Interviewer: The target is the ProP effector from Niveibacterium, possibly a single domain of it: MFRAWQPLAIGVDKQLIALHPEFPVKALKTALLIHTRSLPYYRNMAKATQRFALDGSIAGEVTDQQRKYASEQIGEIQRKRAEARRAAEEAEKARKAEELRQQKLQLLVSKFGGDKT

The starting design is a 71-residue minibinder: SSSEQMQKALEMLEGFDSFEDFFRALDKAMDEDPEDPISPENLARVLARAAEKFGLSPEEAFIKLVEVLSQ

Modelled complex:
Amino acid sequence: MFRAWQPLAIGVDKQLIALHPEFPVKALKTALLIHTRSLPYYRNMAKATQRFALDGSIAGEVTDQQRKYASEQIGEIQRKRAEARRAAEEAEKARKAEELRQQKLQLLVSKFGGDKT
Amino acid sequence: SSSEQMQKALEMLEGFDSFEDFFRALDKAMDEDPEDPISPENLARVLARAAEKFGLSPEEAFIKLVEVLSQ
């Protein structure tokens, strides 16, 4: 059916629906949406010139605009991932700093807290 | 956020022996926390990583997705 992450022909959704009447149309369309929004698919789209039918034959072209869109999606995904990683690193750094502060406070309290009798 | 949910899903993947079981568990987890949904783009990345882990071609992964979504 699909070969690797090759760019798919325009109208492949209708082709899938016709070939697979045993599956709900919504399930086929949702699975196709997930497939075509995968990072490996965008990476192939960004460098591709041709689209392929389900049988592996050449069935159309990838335009310059479509390659540019794929490249933009790759960049957006990578920027959002880097932003989330930095936010997680800053949160972990702050958590460890607070733990260290609490440890120092506890040591100070234990040093002075037991001398009243 | 959708990026944090993606990272949690990728960590979750390490505990599964099959693509279908992983996707069912992920789908259930997303239903239990509807206020912070994973975006379609990040879901696609998680599922592509899962397919790679289990040695599935994109075609095999697609069919398995359709089968789970049909239930």

Where do they meet?

Designer: The binder's helix 4 lies across a largely hydrophobic patch that includes the target's Phe2, Leu16, Ala31 and Leu32. Its helix 3 covers the target's Ile34 and faces the positively charged Arg37 and Arg81. All structures and outcomes here are model predictions, not measurements.

Interviewer: If we swap in P58L, does the binder hold on any differently?

Designer: Yes, its predicted hold is far weaker. The binder's Pro58, in helix 4, rests against the target's Ala4 and Trp5, whereas the leucine mutant cannot be placed reliably. Proline's compact, rigid ring may both fit this loop and help start the helix.

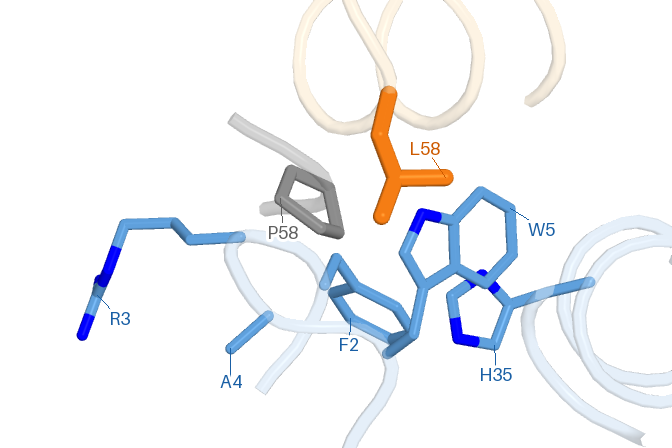
P58L, with the old side chain gray, the new one orange and target residues, including Ala4 and Trp5, blue. The close-ups each come from a single predicted structure, whose polar contacts are dashed; the description keeps to bonds found in a majority of the models.

Interviewer: I'm deciding whether to order E59D. Does it bind better or worse?

Designer: Better, by prediction, and it becomes the current lead. Glutamate and aspartate at this helix 4 position both touch the target's Phe2. The shorter acid may sit more neatly, but the contacts don't explain the gain.

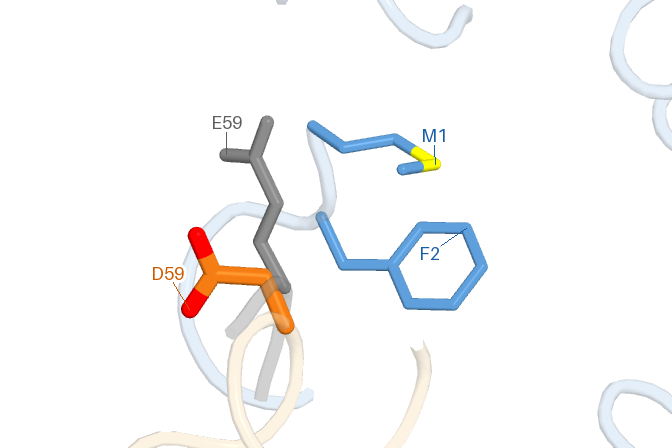
E59D beside the target's Met1 and Phe2.

Interviewer: Does F62L improve affinity?

Designer: No, predicted affinity drops sharply. The binder's Phe62 extends from helix 4 into a pocket lined by the target's Met1, Phe2, Leu16, Leu28, Ala31 and Leu32. With leucine, no dependable bound arrangement emerges, so I can only infer that a smaller hydrophobic group fills the pocket poorly.

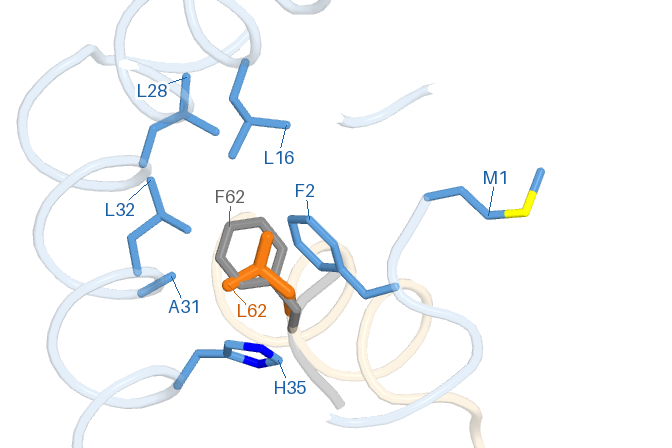
F62L among the target's Phe2, Leu16, Leu28 and Leu32.

Interviewer: Compared with the current lead, has binding improved with R45K?

Designer: No, computed binding has declined. The binder's Arg45, in helix 3, touches the target's Ile77 and sits near the like charge of its Arg81. Lysine keeps the Ile77 contact without that close approach, which leaves the decline unexplained.

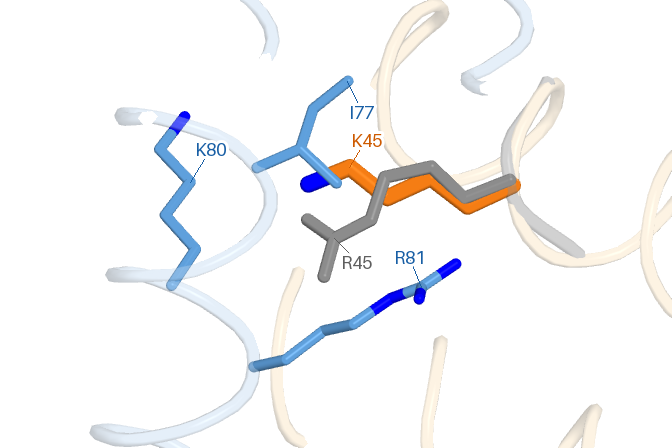
R45K near the target's Ile77, Lys80 and Arg81.

Interviewer: Is binding preserved in the R45E mutant?

Designer: Preserved and improved, in the prediction, so R45E joins E59D in the current lead. Glutamate leaves the target's Ile77 and forms a salt bridge with its Arg81, and that attraction probably accounts for the gain. The binder's Ser3 and Gln7 also now reach the target's Glu83 and Ala88, respectively.

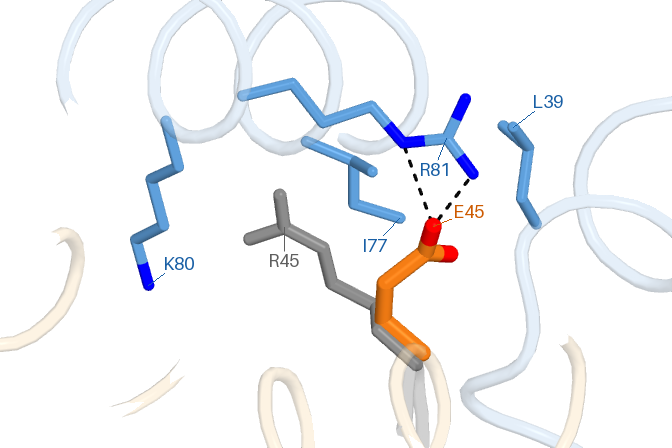
R45E with the target's Leu39, Ile77, Lys80 and Arg81.

Interviewer: Does swapping in F62M alter the binder's hold?

Designer: Yes, it is predicted to lose much of its grip. Methionine keeps the target's Phe2, Ala31 and Leu32 and adds His35, but misses Met1 and Leu16, which phenylalanine reaches. A flexible chain seems a poor substitute for the flat ring.

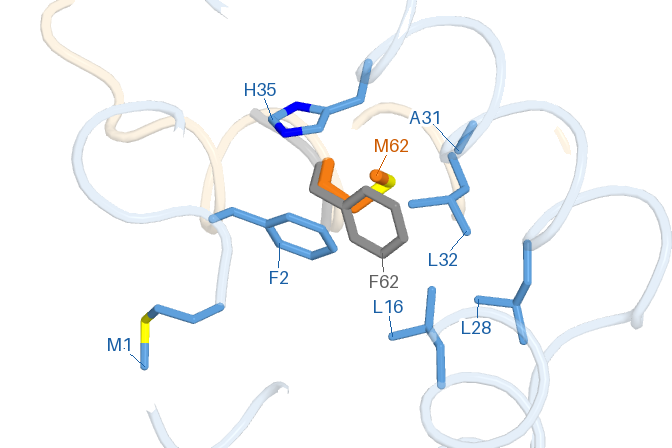
F62M among the target's Met1, Phe2, Leu16 and His35.

Interviewer: Suppose I order L47E. Does it bind better or worse than the current lead?

Designer: Neither; predicted binding is about the same, and the lead keeps Leu47. Both side chains touch the target's Ile34 from helix 3. Glutamate may supply that contact through its carbon stem while its charge stays exposed to water.

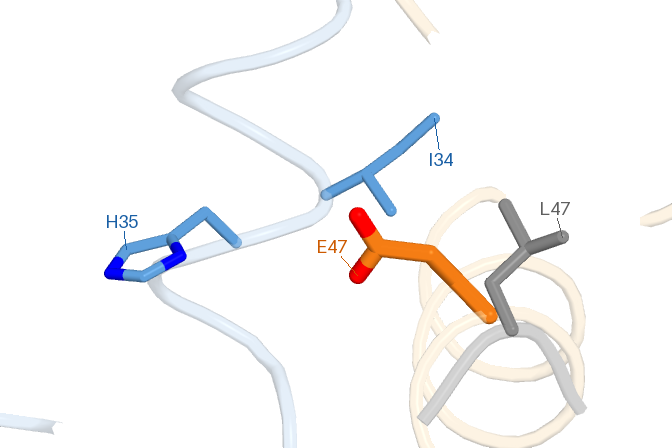
L47E beside the target's Ile34 and His35.

Interviewer: Does going back with D59E improve affinity?

Designer: No, modelled affinity is steady, and Asp59 stays. In the current lead, it touches the target's Met1 and Phe2 and hydrogen-bonds to their backbone. Glutamate only touches Met1, while the binder's Asn42 gains a hydrogen bond to the target's Lys80, which might compensate. Aspartate's earlier advantage may depend on the surrounding sequence.

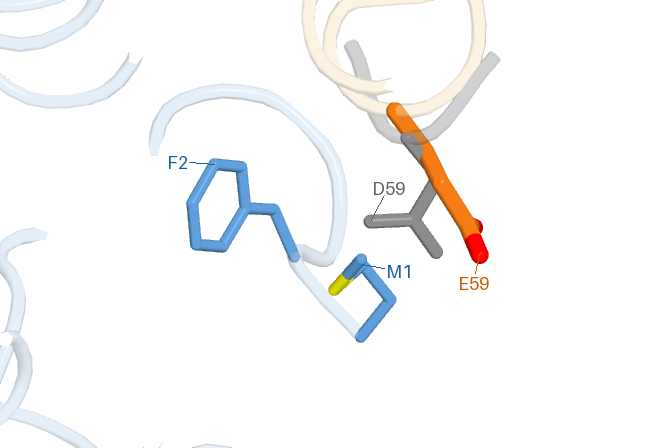
D59E next to the target's Met1 and Phe2.

Interviewer: Against the current lead, does R49Q show improved binding?

Designer: No, predicted binding is on a par, and the change is not kept. The binder's Arg49, in helix 3, lies near the target's Arg81, while glutamine makes no lasting contact. The binder's Ser3 also parts from the target's Glu83. Removing a like charge is apparently not enough here.

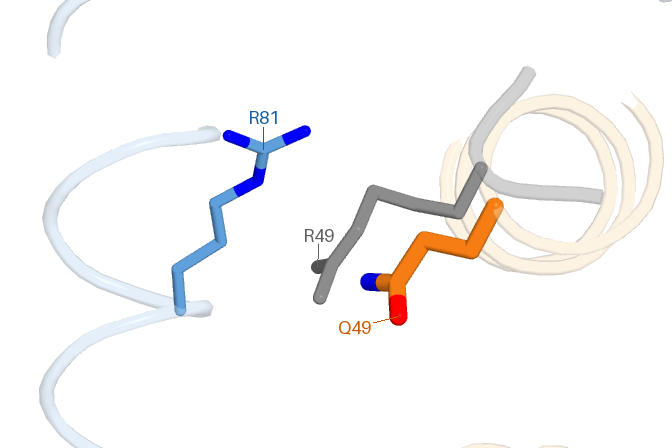
R49Q near the target's Arg81.

Interviewer: Does the F62V mutant preserve binding?

Designer: No, computed binding is greatly reduced. Valine touches the target's Phe2 and His35, giving up phenylalanine's contacts with Met1, Leu16, Ala31 and Leu32. It is probably too short to span the pocket, and a new backbone hydrogen bond between the binder's Asp59 and the target's Phe2 does not rescue it.

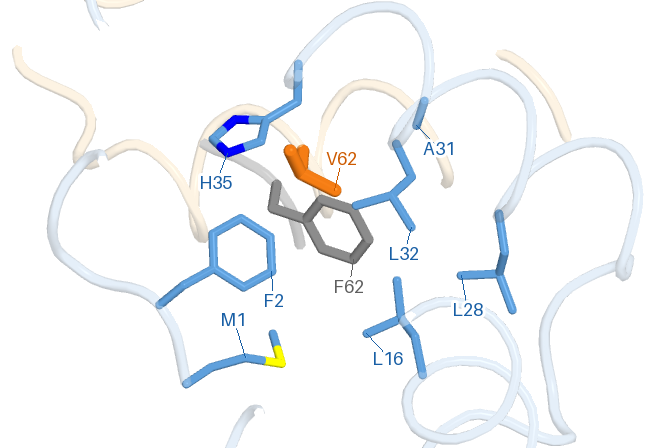
F62V among the target's Phe2, Leu16, Leu32 and His35.

Interviewer: With L69K swapped in, does the binder hold on differently?

Designer: Yes, it is expected to hold less well. The binder's Leu69, near the end of helix 4, lies against the target's Ala27 and Thr30. Lysine reaches both too, so the cost may come from bringing a charge onto an uncharged surface.

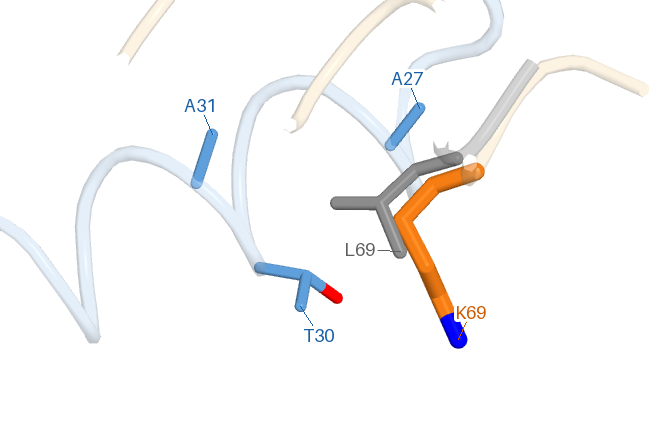
L69K facing the target's Ala27, Thr30 and Ala31.

Interviewer: If I order L43D, should I expect better or worse binding?

Designer: Far worse, the prediction says. In the current lead, Leu43 of helix 3 leans on the target's Ile34, and aspartate still touches it. The likely trouble is a short, charged side chain shedding water against a hydrophobic one. Aspartate may also destabilize the helix.

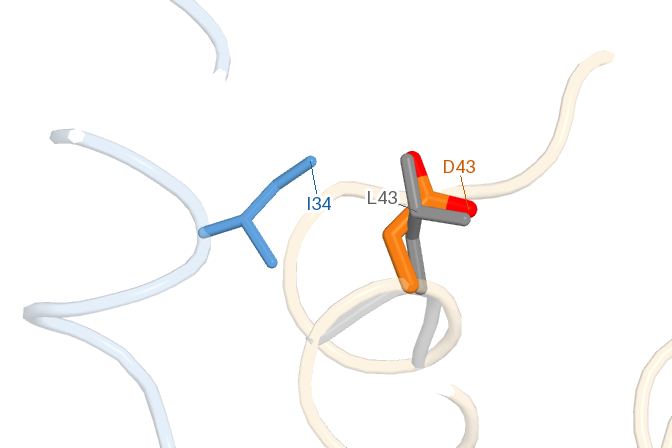
L43D beside the target's Ile34.

Interviewer: Does L69V raise affinity?

Designer: No, predicted affinity falls steeply. Valine retains the target's Ala27 but loses Thr30, which both leucine and lysine reach. That suggests length matters here, and valine's branching next to the backbone also suits helices less well.

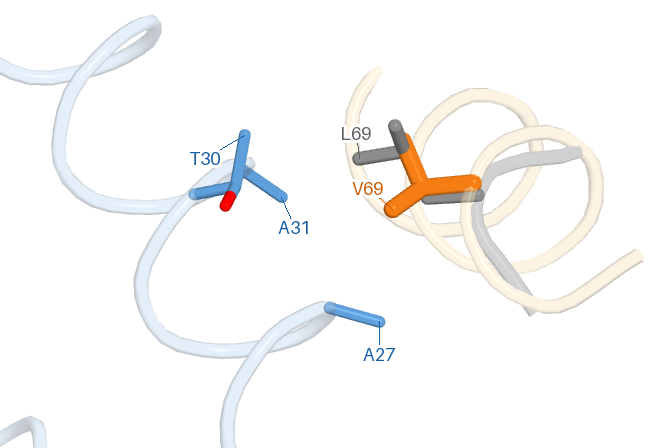
L69V facing the target's Ala27, Thr30 and Ala31.

Interviewer: Relative to the current lead, has binding improved with D59L?

Designer: No, modelled binding has declined heavily. Leucine still touches the target's Phe2 but loses the backbone hydrogen bonds, and both it and the binder's Phe62 lose the target's Met1. Since glutamate also lacks those bonds and is tolerated, I infer a broader preference for an acidic or polar side chain beside the target's N-terminus.

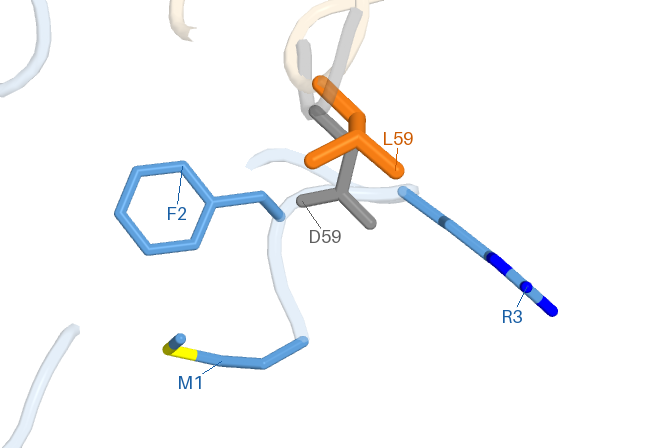
D59L beside the target's Met1, Phe2 and Arg3.

Interviewer: Is binding preserved with F62W?

Designer: No, it is predicted to be much reduced. Tryptophan keeps the target's Met1, Phe2, Leu16 and Ala31, trades Leu32 for Leu28, and hydrogen-bonds to the Ala31 backbone. Those contacts hardly explain so large a drop. The bigger ring may strain the fit, as though the pocket selects for phenylalanine's particular shape.

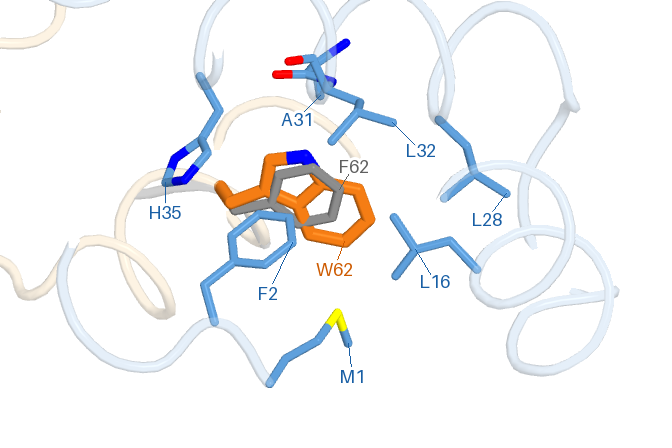
F62W among the target's Phe2, Leu28, Ala31 and Leu32.

Interviewer: If we swap in S3E, is the hold any different?

Designer: Yes, it is predicted to hold on better and becomes the current lead. The binder's Ser3, in helix 1, touches the target's Glu83, whereas glutamate lies against its Lys80, Arg81 and Ala84. An acid plausibly suits that positive stretch, though it forms no salt bridge. Helix 3 contacts shift too: the binder's Glu41 gains a backbone hydrogen bond to the target's Arg81, while its Leu47 leaves the target's Ile34.

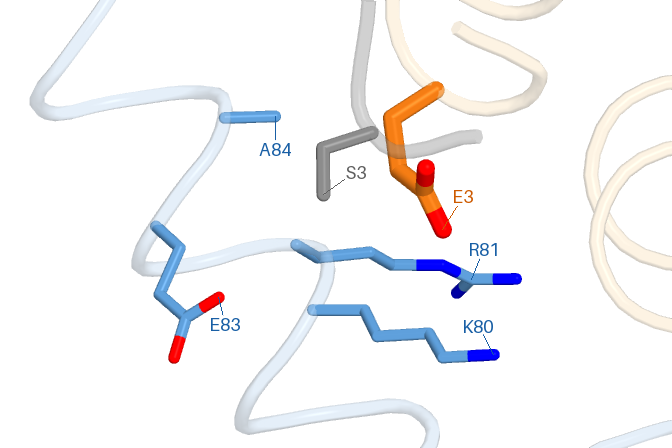
S3E with the target's Lys80, Arg81, Glu83 and Ala84.

Interviewer: Which design ranks highest overall?

Designer: The one carrying S3E, R45E and E59D. It is predicted to bind far better than the start, with a confidently modelled interface. Its sequence is: SSEEQMQKALEMLEGFDSFEDFFRALDKAMDEDPEDPISPENLAEVLARAAEKFGLSPDEAFIKLVEVLSQ

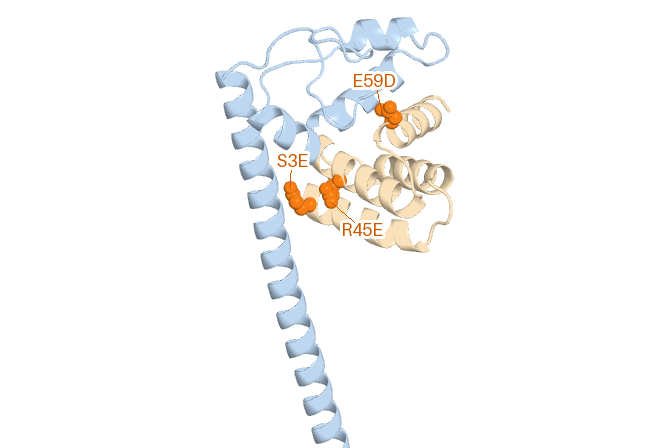
The whole complex, with the target pale blue, the binder pale orange and the side chains from S3E, R45E and E59D as orange spheres.

Interviewer: What does this target want from a binder?

Designer: The predictions favor a closely fitted hydrophobic face with acids around it. On the binder's helix 4, that means phenylalanine at 62 for the pocket around the target's Leu16 and Leu32, proline at 58 against its Trp5, and leucine at 69 across its Ala27 and Thr30. On helix 3, they favor leucine at 43 against the target's Ile34.

They also favor glutamate at binder positions 3 and 45, facing the target's Arg81, and an acid at 59 beside its Met1 and Phe2, where aspartate matches or beats glutamate. Binder positions 47 and 49 look more forgiving, though each has only one mutant to judge by.

In the binder, they argue against smaller, more flexible or bulkier replacements at 62, leucine at 58 or 59, aspartate at 43, a positive charge at 45, and lysine or the shorter valine at 69.